# A nanobody against a HypC/HybG/HupF family chaperone

The nanobody covered a surface of short strands and adjoining loops on a HypC/HybG/HupF family hydrogenase formation chaperone from a Geodermatophilaceae bacterium. Leucines and prolines made up much of this surface, with polar and charged side chains along its edge. All structures and outcomes here were model predictions, and experiments might show otherwise.

Target sequence: MCLTVPGQILGLAPDSLGQVALVDVIGVSRRVNVGTLDDEQQVGPGDWILIHMGCALAKIDETEATRLLGSLTPGSHPGSSADPR

Starting nanobody (VHH) sequence: QVQLQESGGGLVQAGGSLRLSCVASGRLASTSVSVWFRQAPGKERKFVAAIELGKAYYAESVKGRFTISRDNAKNTVHLQMNSLKPEDTAVYYCHSYDWDTERDYWGKGTQVTVSS

Predicted starting complex, target first:
């Protein structure tokens, strides 16, 4: 149902000119197009983004990401975070 | 097939230090992203630090206390944890992602317990 989800950047693909990021999305690593963000919203490892349809919509802060994740993933287990909810 | 093995966890008093190691069995490219996560009981897994192409990145809660490093010759990633606090108590997981094969690898975790 929800098509927009927060994710945390883990790295940037070499030779992508900053356009592709590796992002942790509720325990699953995904490649995300971050070239859709404005130049003012430069992102890197540790930063949070909102993701829709494989693209970054916006940079968000950790407080907002935490609030959104709390509404989506109550009580996830260690090592089984790849288990879909 | 690559496997990750974490070591160096344990029980330590607040203010103490631990050095975690994550050894990869084999063929990780030097461009791979290496990440430490941690998960406290009843909490979501959280980013701690990442290293990619020699550049290190940290969560705000650990900046200045933790140092991530990578020894490419030994396929080993370290996390030096200084000035440990009870809030650092968690299972620490090593993660690596290889851009060429598009595979990610996880260790099974190592427990770090910081007592006051």

Residues are numbered sequentially along each chain, without an antibody numbering scheme. Every replacement was in the binder, and each candidate was made from the running best and compared with it.

## The P45 loop and the L10–L12 strand

Y57L+H95Y scored below the starting design. Y57 in CDR2 had rested against the target's P45, while H95 in CDR3 had only grazed target L10 and S29. The candidate could not be placed reliably on the target, so its contacts were unknown. Aromatic rings stack well on proline, and losing one may have mattered, but the two replacements could not be judged separately.

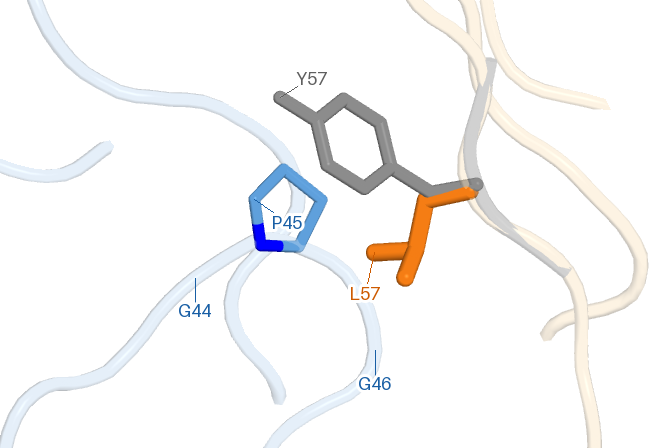
Y57L laid onto the earlier pose near target G44, P45 and G46, with the old side chain gray, the new one orange and target residues blue. The close-ups each come from a single predicted structure, whose polar contacts are dashed; some don't hold up in repeat predictions, and the text doesn't count them.

V33A+E52Q outperformed the starting design in silico and became the running best. In CDR1, V33 had sat against target G11, whereas the smaller alanine merely brushed L10 and G11. In CDR2, Q52 kept the glutamate's hydrogen bond to the target's L12 backbone and added contact with G11. A neutral amide may suit this uncharged strand better than a carboxylate, which is costly to strip of water.

Elsewhere, binder A50 met target P45, binder E44 met P78, and binder R45 formed a salt bridge with D83, while binder W99 lost touch with A21. The gain could not be assigned to either replacement alone.

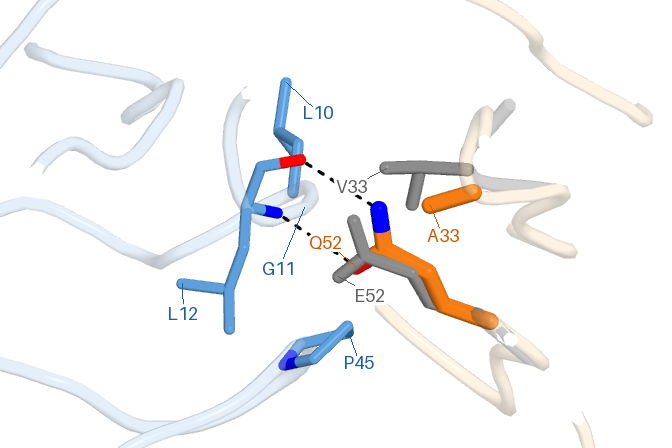
E52Q and V33A near target L10, G11, L12 and P45, with the old binder laid onto the new pose.

## CDR3 opposite L22, S29 and R31

With Y97R+D104Y, predicted binding was much weaker. In CDR3, Y97 had lain against the target's L22, and D104 had hydrogen-bonded to its S29. No dependable pose emerged. Arginine brought a positive charge to a site near target R31, and tyrosine put a bulky ring in place of a small hydrogen-bond acceptor, so either could have been responsible.

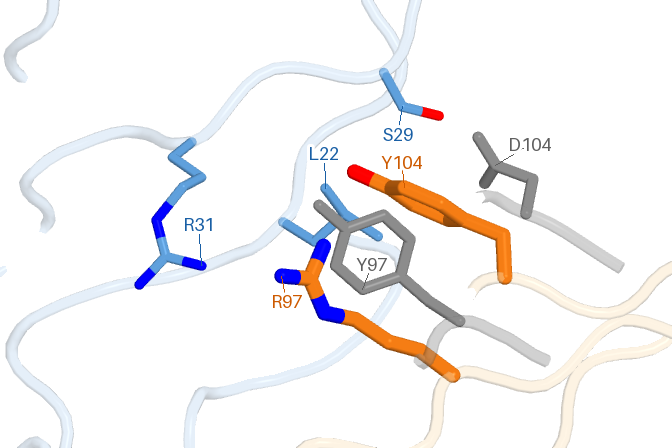
Y97R and D104Y with target L22, S29 and R31.

E102Q+D104R underperformed in silico. E102, also in CDR3, had lain alongside target R31 in a salt bridge, and D104 had supplied the bond to S29. The candidate's position on the target was uncertain. Removing two negative charges and adding a positive one plausibly made the loop a poorer neighbor for R31.

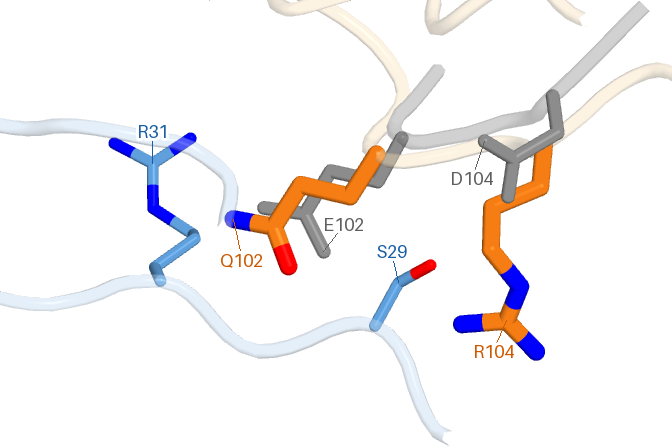
D104R and E102Q with target S29 and R31.

Y57H+Y97I was predicted to diminish binding sharply. It removed the tyrosines that had covered target P45 and L22, and the model found no convincing arrangement for the complex. Histidine is smaller and more polar than tyrosine, and isoleucine lacks its flat face and hydroxyl, so two separate parts of the interface may have suffered at once.

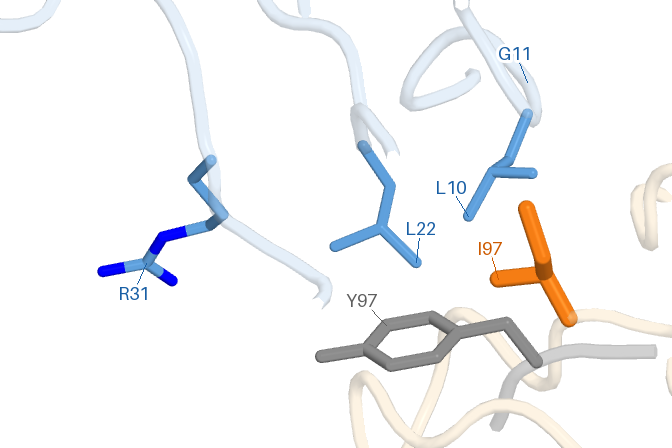
Y97I with target L10, G11, L22 and R31.

## The patch around L10 and L22

V35Y+D104I scored far below the running best. V35 in CDR1 had been in contact with target L10, and the new complex was too uncertain to interpret. Tyrosine may have been too large for the valine's space, while isoleucine had no side-chain group able to continue the hydrogen bond from D104 to target S29.

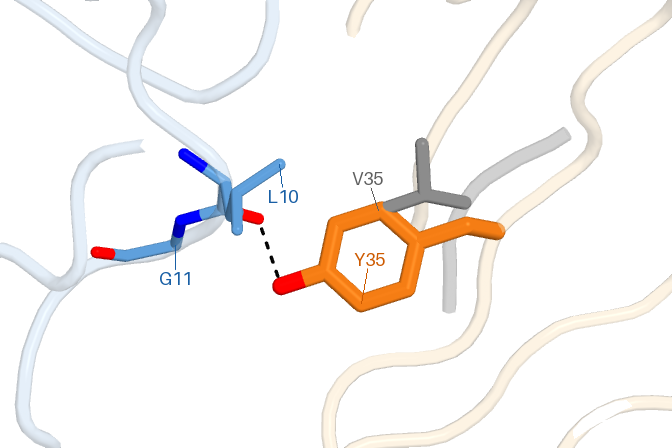
V35Y with target L10 and G11.

A33F+D104E scored far above the running best and took its place. Where alanine had hardly reached the target, F33 lay across L10, G11 and L22. Glycine has no side chain, so G11 probably left room for a ring to settle between the two leucines and bury their nonpolar surface. E104 preserved both the negative charge and the hydrogen bond to target S29.

Binder W99 also gained a hydrogen bond to the target's L12 backbone and contacts with V20 and A21, while the recently acquired contacts with P78 and D83 disappeared. The new packing made F33 an appealing explanation, but neither replacement was tested alone.

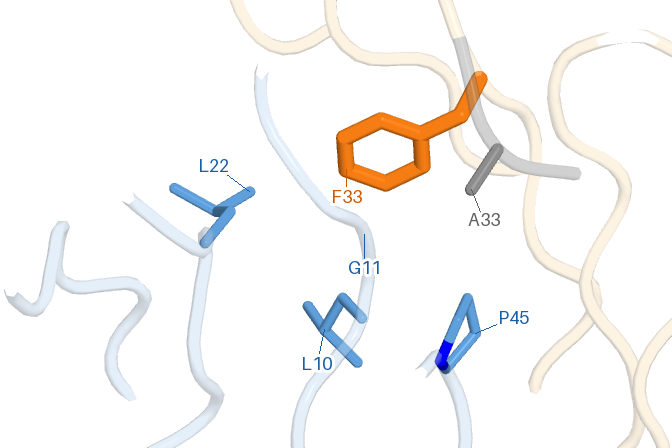
A33F with target L10, G11, L22 and P45.

H95F was predicted to boost binding, and it was carried forward. The histidine, at the base of CDR3, had by then made only glancing contact with target L10 and L22. Phenylalanine sat firmly against L22. As the sole replacement, it accounted for the gain, probably because a wholly nonpolar ring suited the leucine better than one with nitrogens needing hydrogen-bond partners.

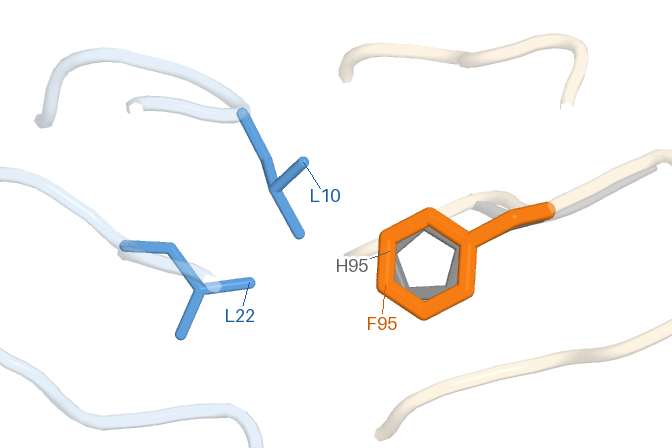
H95F with target L10 and L22.

Predicted binding was far weaker for F33N+Y97D. N33 stayed against target G11 and formed a hydrogen bond to the L10 backbone, but gave up the ring's packing against both leucines. D97 still touched target L22, yet lacked the hydrogen bond that Y97 had by then formed with R31. Binder Q52 also lost its packing against L12, W99 lost L17, and the salt bridge from E102 to R31 broke. The new backbone bond apparently could not compensate for putting two small polar groups on a greasy patch.

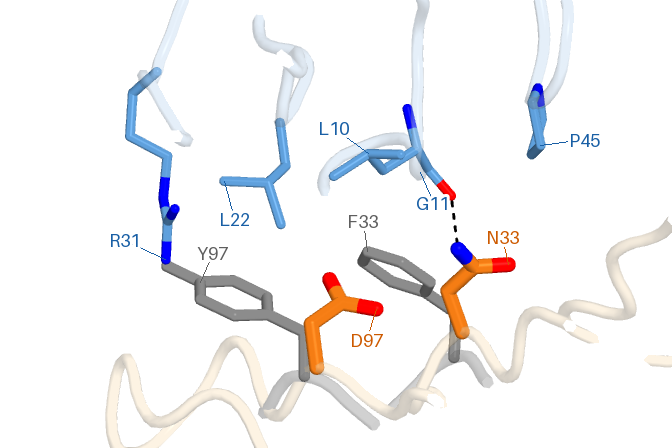
F33N and Y97D with target L10, G11, L22, R31 and P45.

## CDR2 at P45 and the neighboring contacts

Y57P underperformed in silico by a wide margin. Proline still touched the target's P45, but the binder shifted on the target. Proline offers far less surface than tyrosine, restricts the backbone and has no amide hydrogen to donate, any of which could have disturbed the way CDR2 sat. Keeping some contact with P45 was not enough.

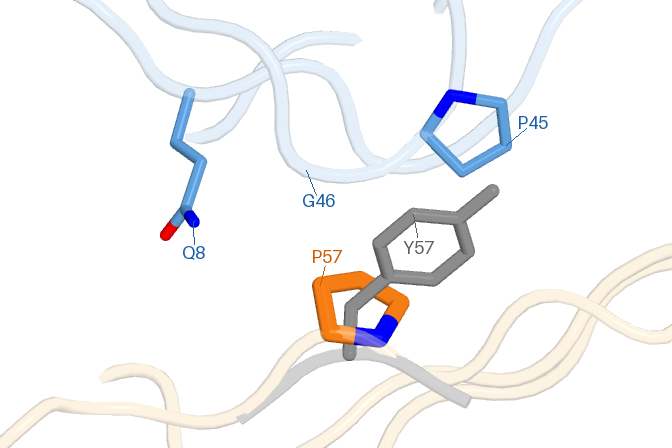
Y57P near target Q8, P45 and G46, with the old binder laid onto the new pose.

For A50D+Y57Q, predicted binding was much weaker. Both original CDR2 residues had rested on target P45, and the candidate gave no trustworthy pose. Aspartate introduced a charge beside the nonpolar proline and close to the target's acidic D47, while glutamine removed the aromatic face. Together they probably left this loop without a suitable partner.

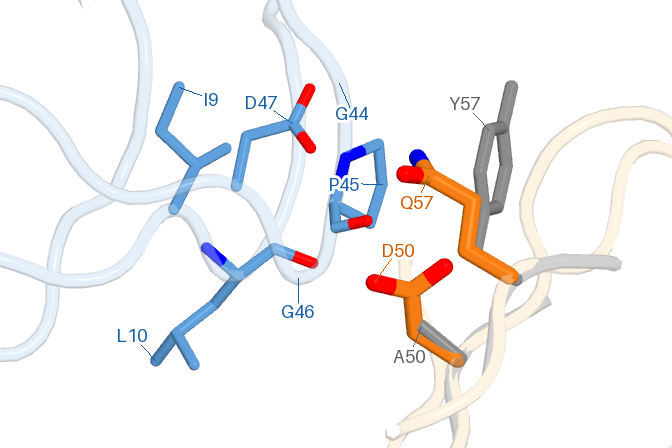
Y57Q and A50D laid onto the earlier pose near target I9, L10, P45, G46 and D47.

Y57L+E104Q scored well below the running best. The tyrosine against target P45 became a leucine, and the glutamate bonded to target S29 became its neutral amide. The binder's placement was again unresolved. Glutamine can still form hydrogen bonds, so the lost charge, the lost ring or both may have been the cause.

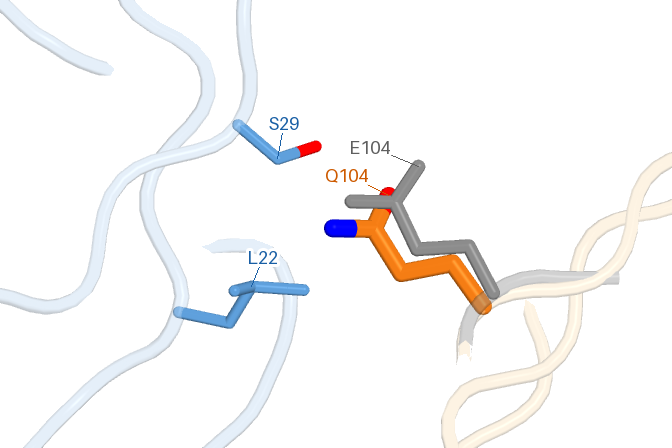
E104Q laid onto the earlier pose near target L22 and S29.

F33Y+Y97F was predicted to diminish binding greatly. The candidate added a hydroxyl to one ring and removed it from another. Y33 kept target L10 and G11 but lost L22, while F97 kept L22 but could not hydrogen-bond to R31. Binder W99 also lost contact with L17 and A21. The hydroxyl may have been unwelcome among the leucines, useful beside the arginine, or both.

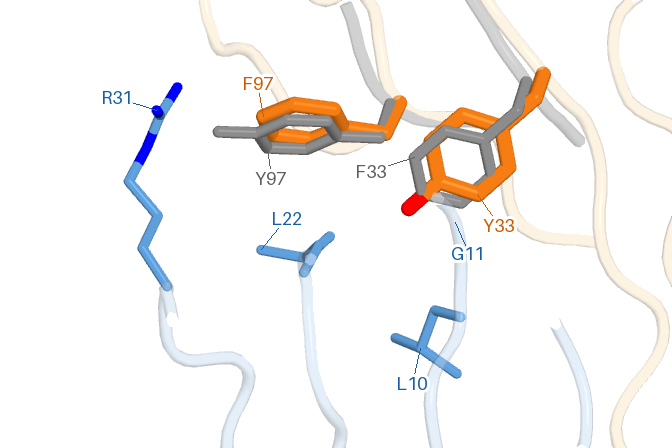
F33Y and Y97F with target L10, G11, L22 and R31.

V35T+Y57W fell far below the running best in silico. T35 skimmed target L10 much as valine had come to do, and W57 still lay on P45. The only contact lost was the packing of binder Q52 against target L12, which did little to explain so large a drop. The bigger ring may have fitted poorly, or the threonine hydroxyl may have lacked a partner.

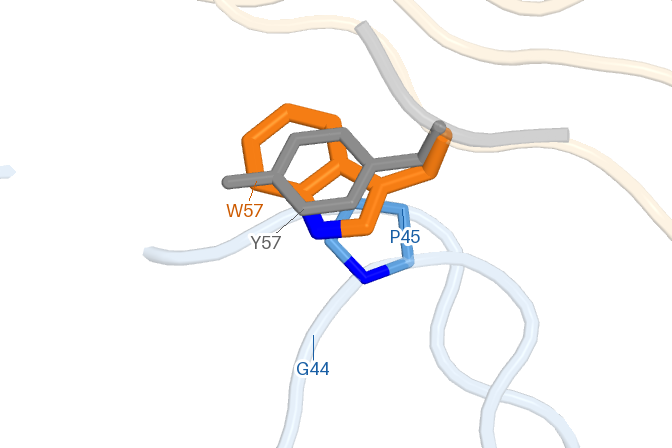
Y57W with target G44 and P45.

## The rim at P14 and R31

T31N+E102Y scored about level with the running best, which was retained. In CDR1, asparagine made only faint contact with target P14, against which threonine had rested. Y102 exchanged the salt bridge with target R31 for packing against it. Aromatic rings can lie favorably along arginine, so one interaction may have stood in for the other, although opposing effects of the two replacements could also have cancelled.

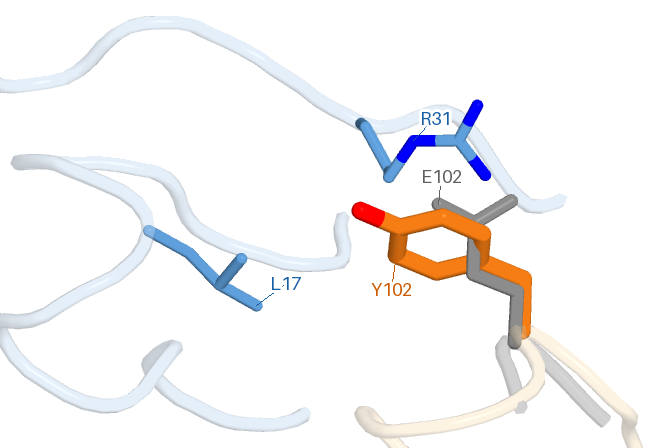
E102Y with target L17 and R31.

T31M scored below the running best. Methionine lost the contact with target P14 and found no lasting alternative. Binder W99 gained contact with G11 but lost L17 and its hydrogen bond to the L12 backbone, and Q52 no longer lay against L12. The long, flexible side chain seemed to fit this edge less well than a compact one, unsettling its neighbors.

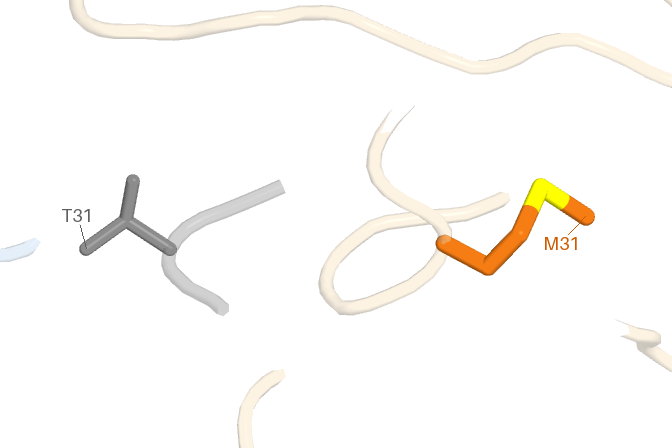
T31M with the old binder laid onto the new pose and no target residue close enough to be drawn.

## The resulting interface

The overall best was the H95F candidate, which differed from the start by V33F+E52Q+H95F+D104E. Its predicted binding was far stronger than the starting design's, and its interface was modelled with confidence.

Final sequence: QVQLQESGGGLVQAGGSLRLSCVASGRLASTSFSVWFRQAPGKERKFVAAIQLGKAYYAESVKGRFTISRDNAKNTVHLQMNSLKPEDTAVYYCFSYDWDTEREYWGKGTQVTVSS

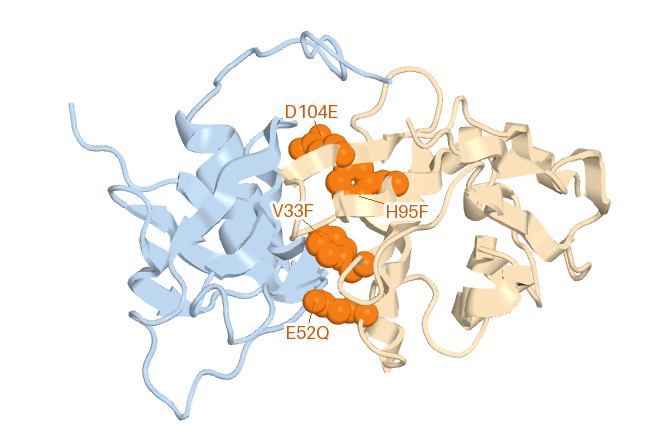
The whole final complex, with the target pale blue, the binder pale orange and the side chains that differ from the start as orange spheres.

## What this target wants from a binder

The predictions favored aromatic cover over the target's L10, G11 and L22, supplied by binder F33, F95 and Y97, with framework F37 also on L10. Only F95 had its benefit isolated. Binder W99 spanned target L12–P14, L17 and V20–L22 and, like Q52, hydrogen-bonded to the L12 backbone, although W99 itself was never varied.

At target P45, the favored arrangement was binder Y57 with a small A50 and framework F47. Every candidate that replaced Y57 scored lower, though only proline was tested alone. Along the polar edge, the predictions favored an acidic residue at binder 104 for target S29 and the Y97 hydroxyl for R31. Binder 102 appeared to accept glutamate or tyrosine, and the compact T31 suited target P14.

The predictions disfavored proline at binder 57 and methionine at 31. On the less certain evidence of paired replacements, they also argued against polar groups at 33, replacing V35 or Y97, a charge at 50, and arginine in CDR3 near the target's R31.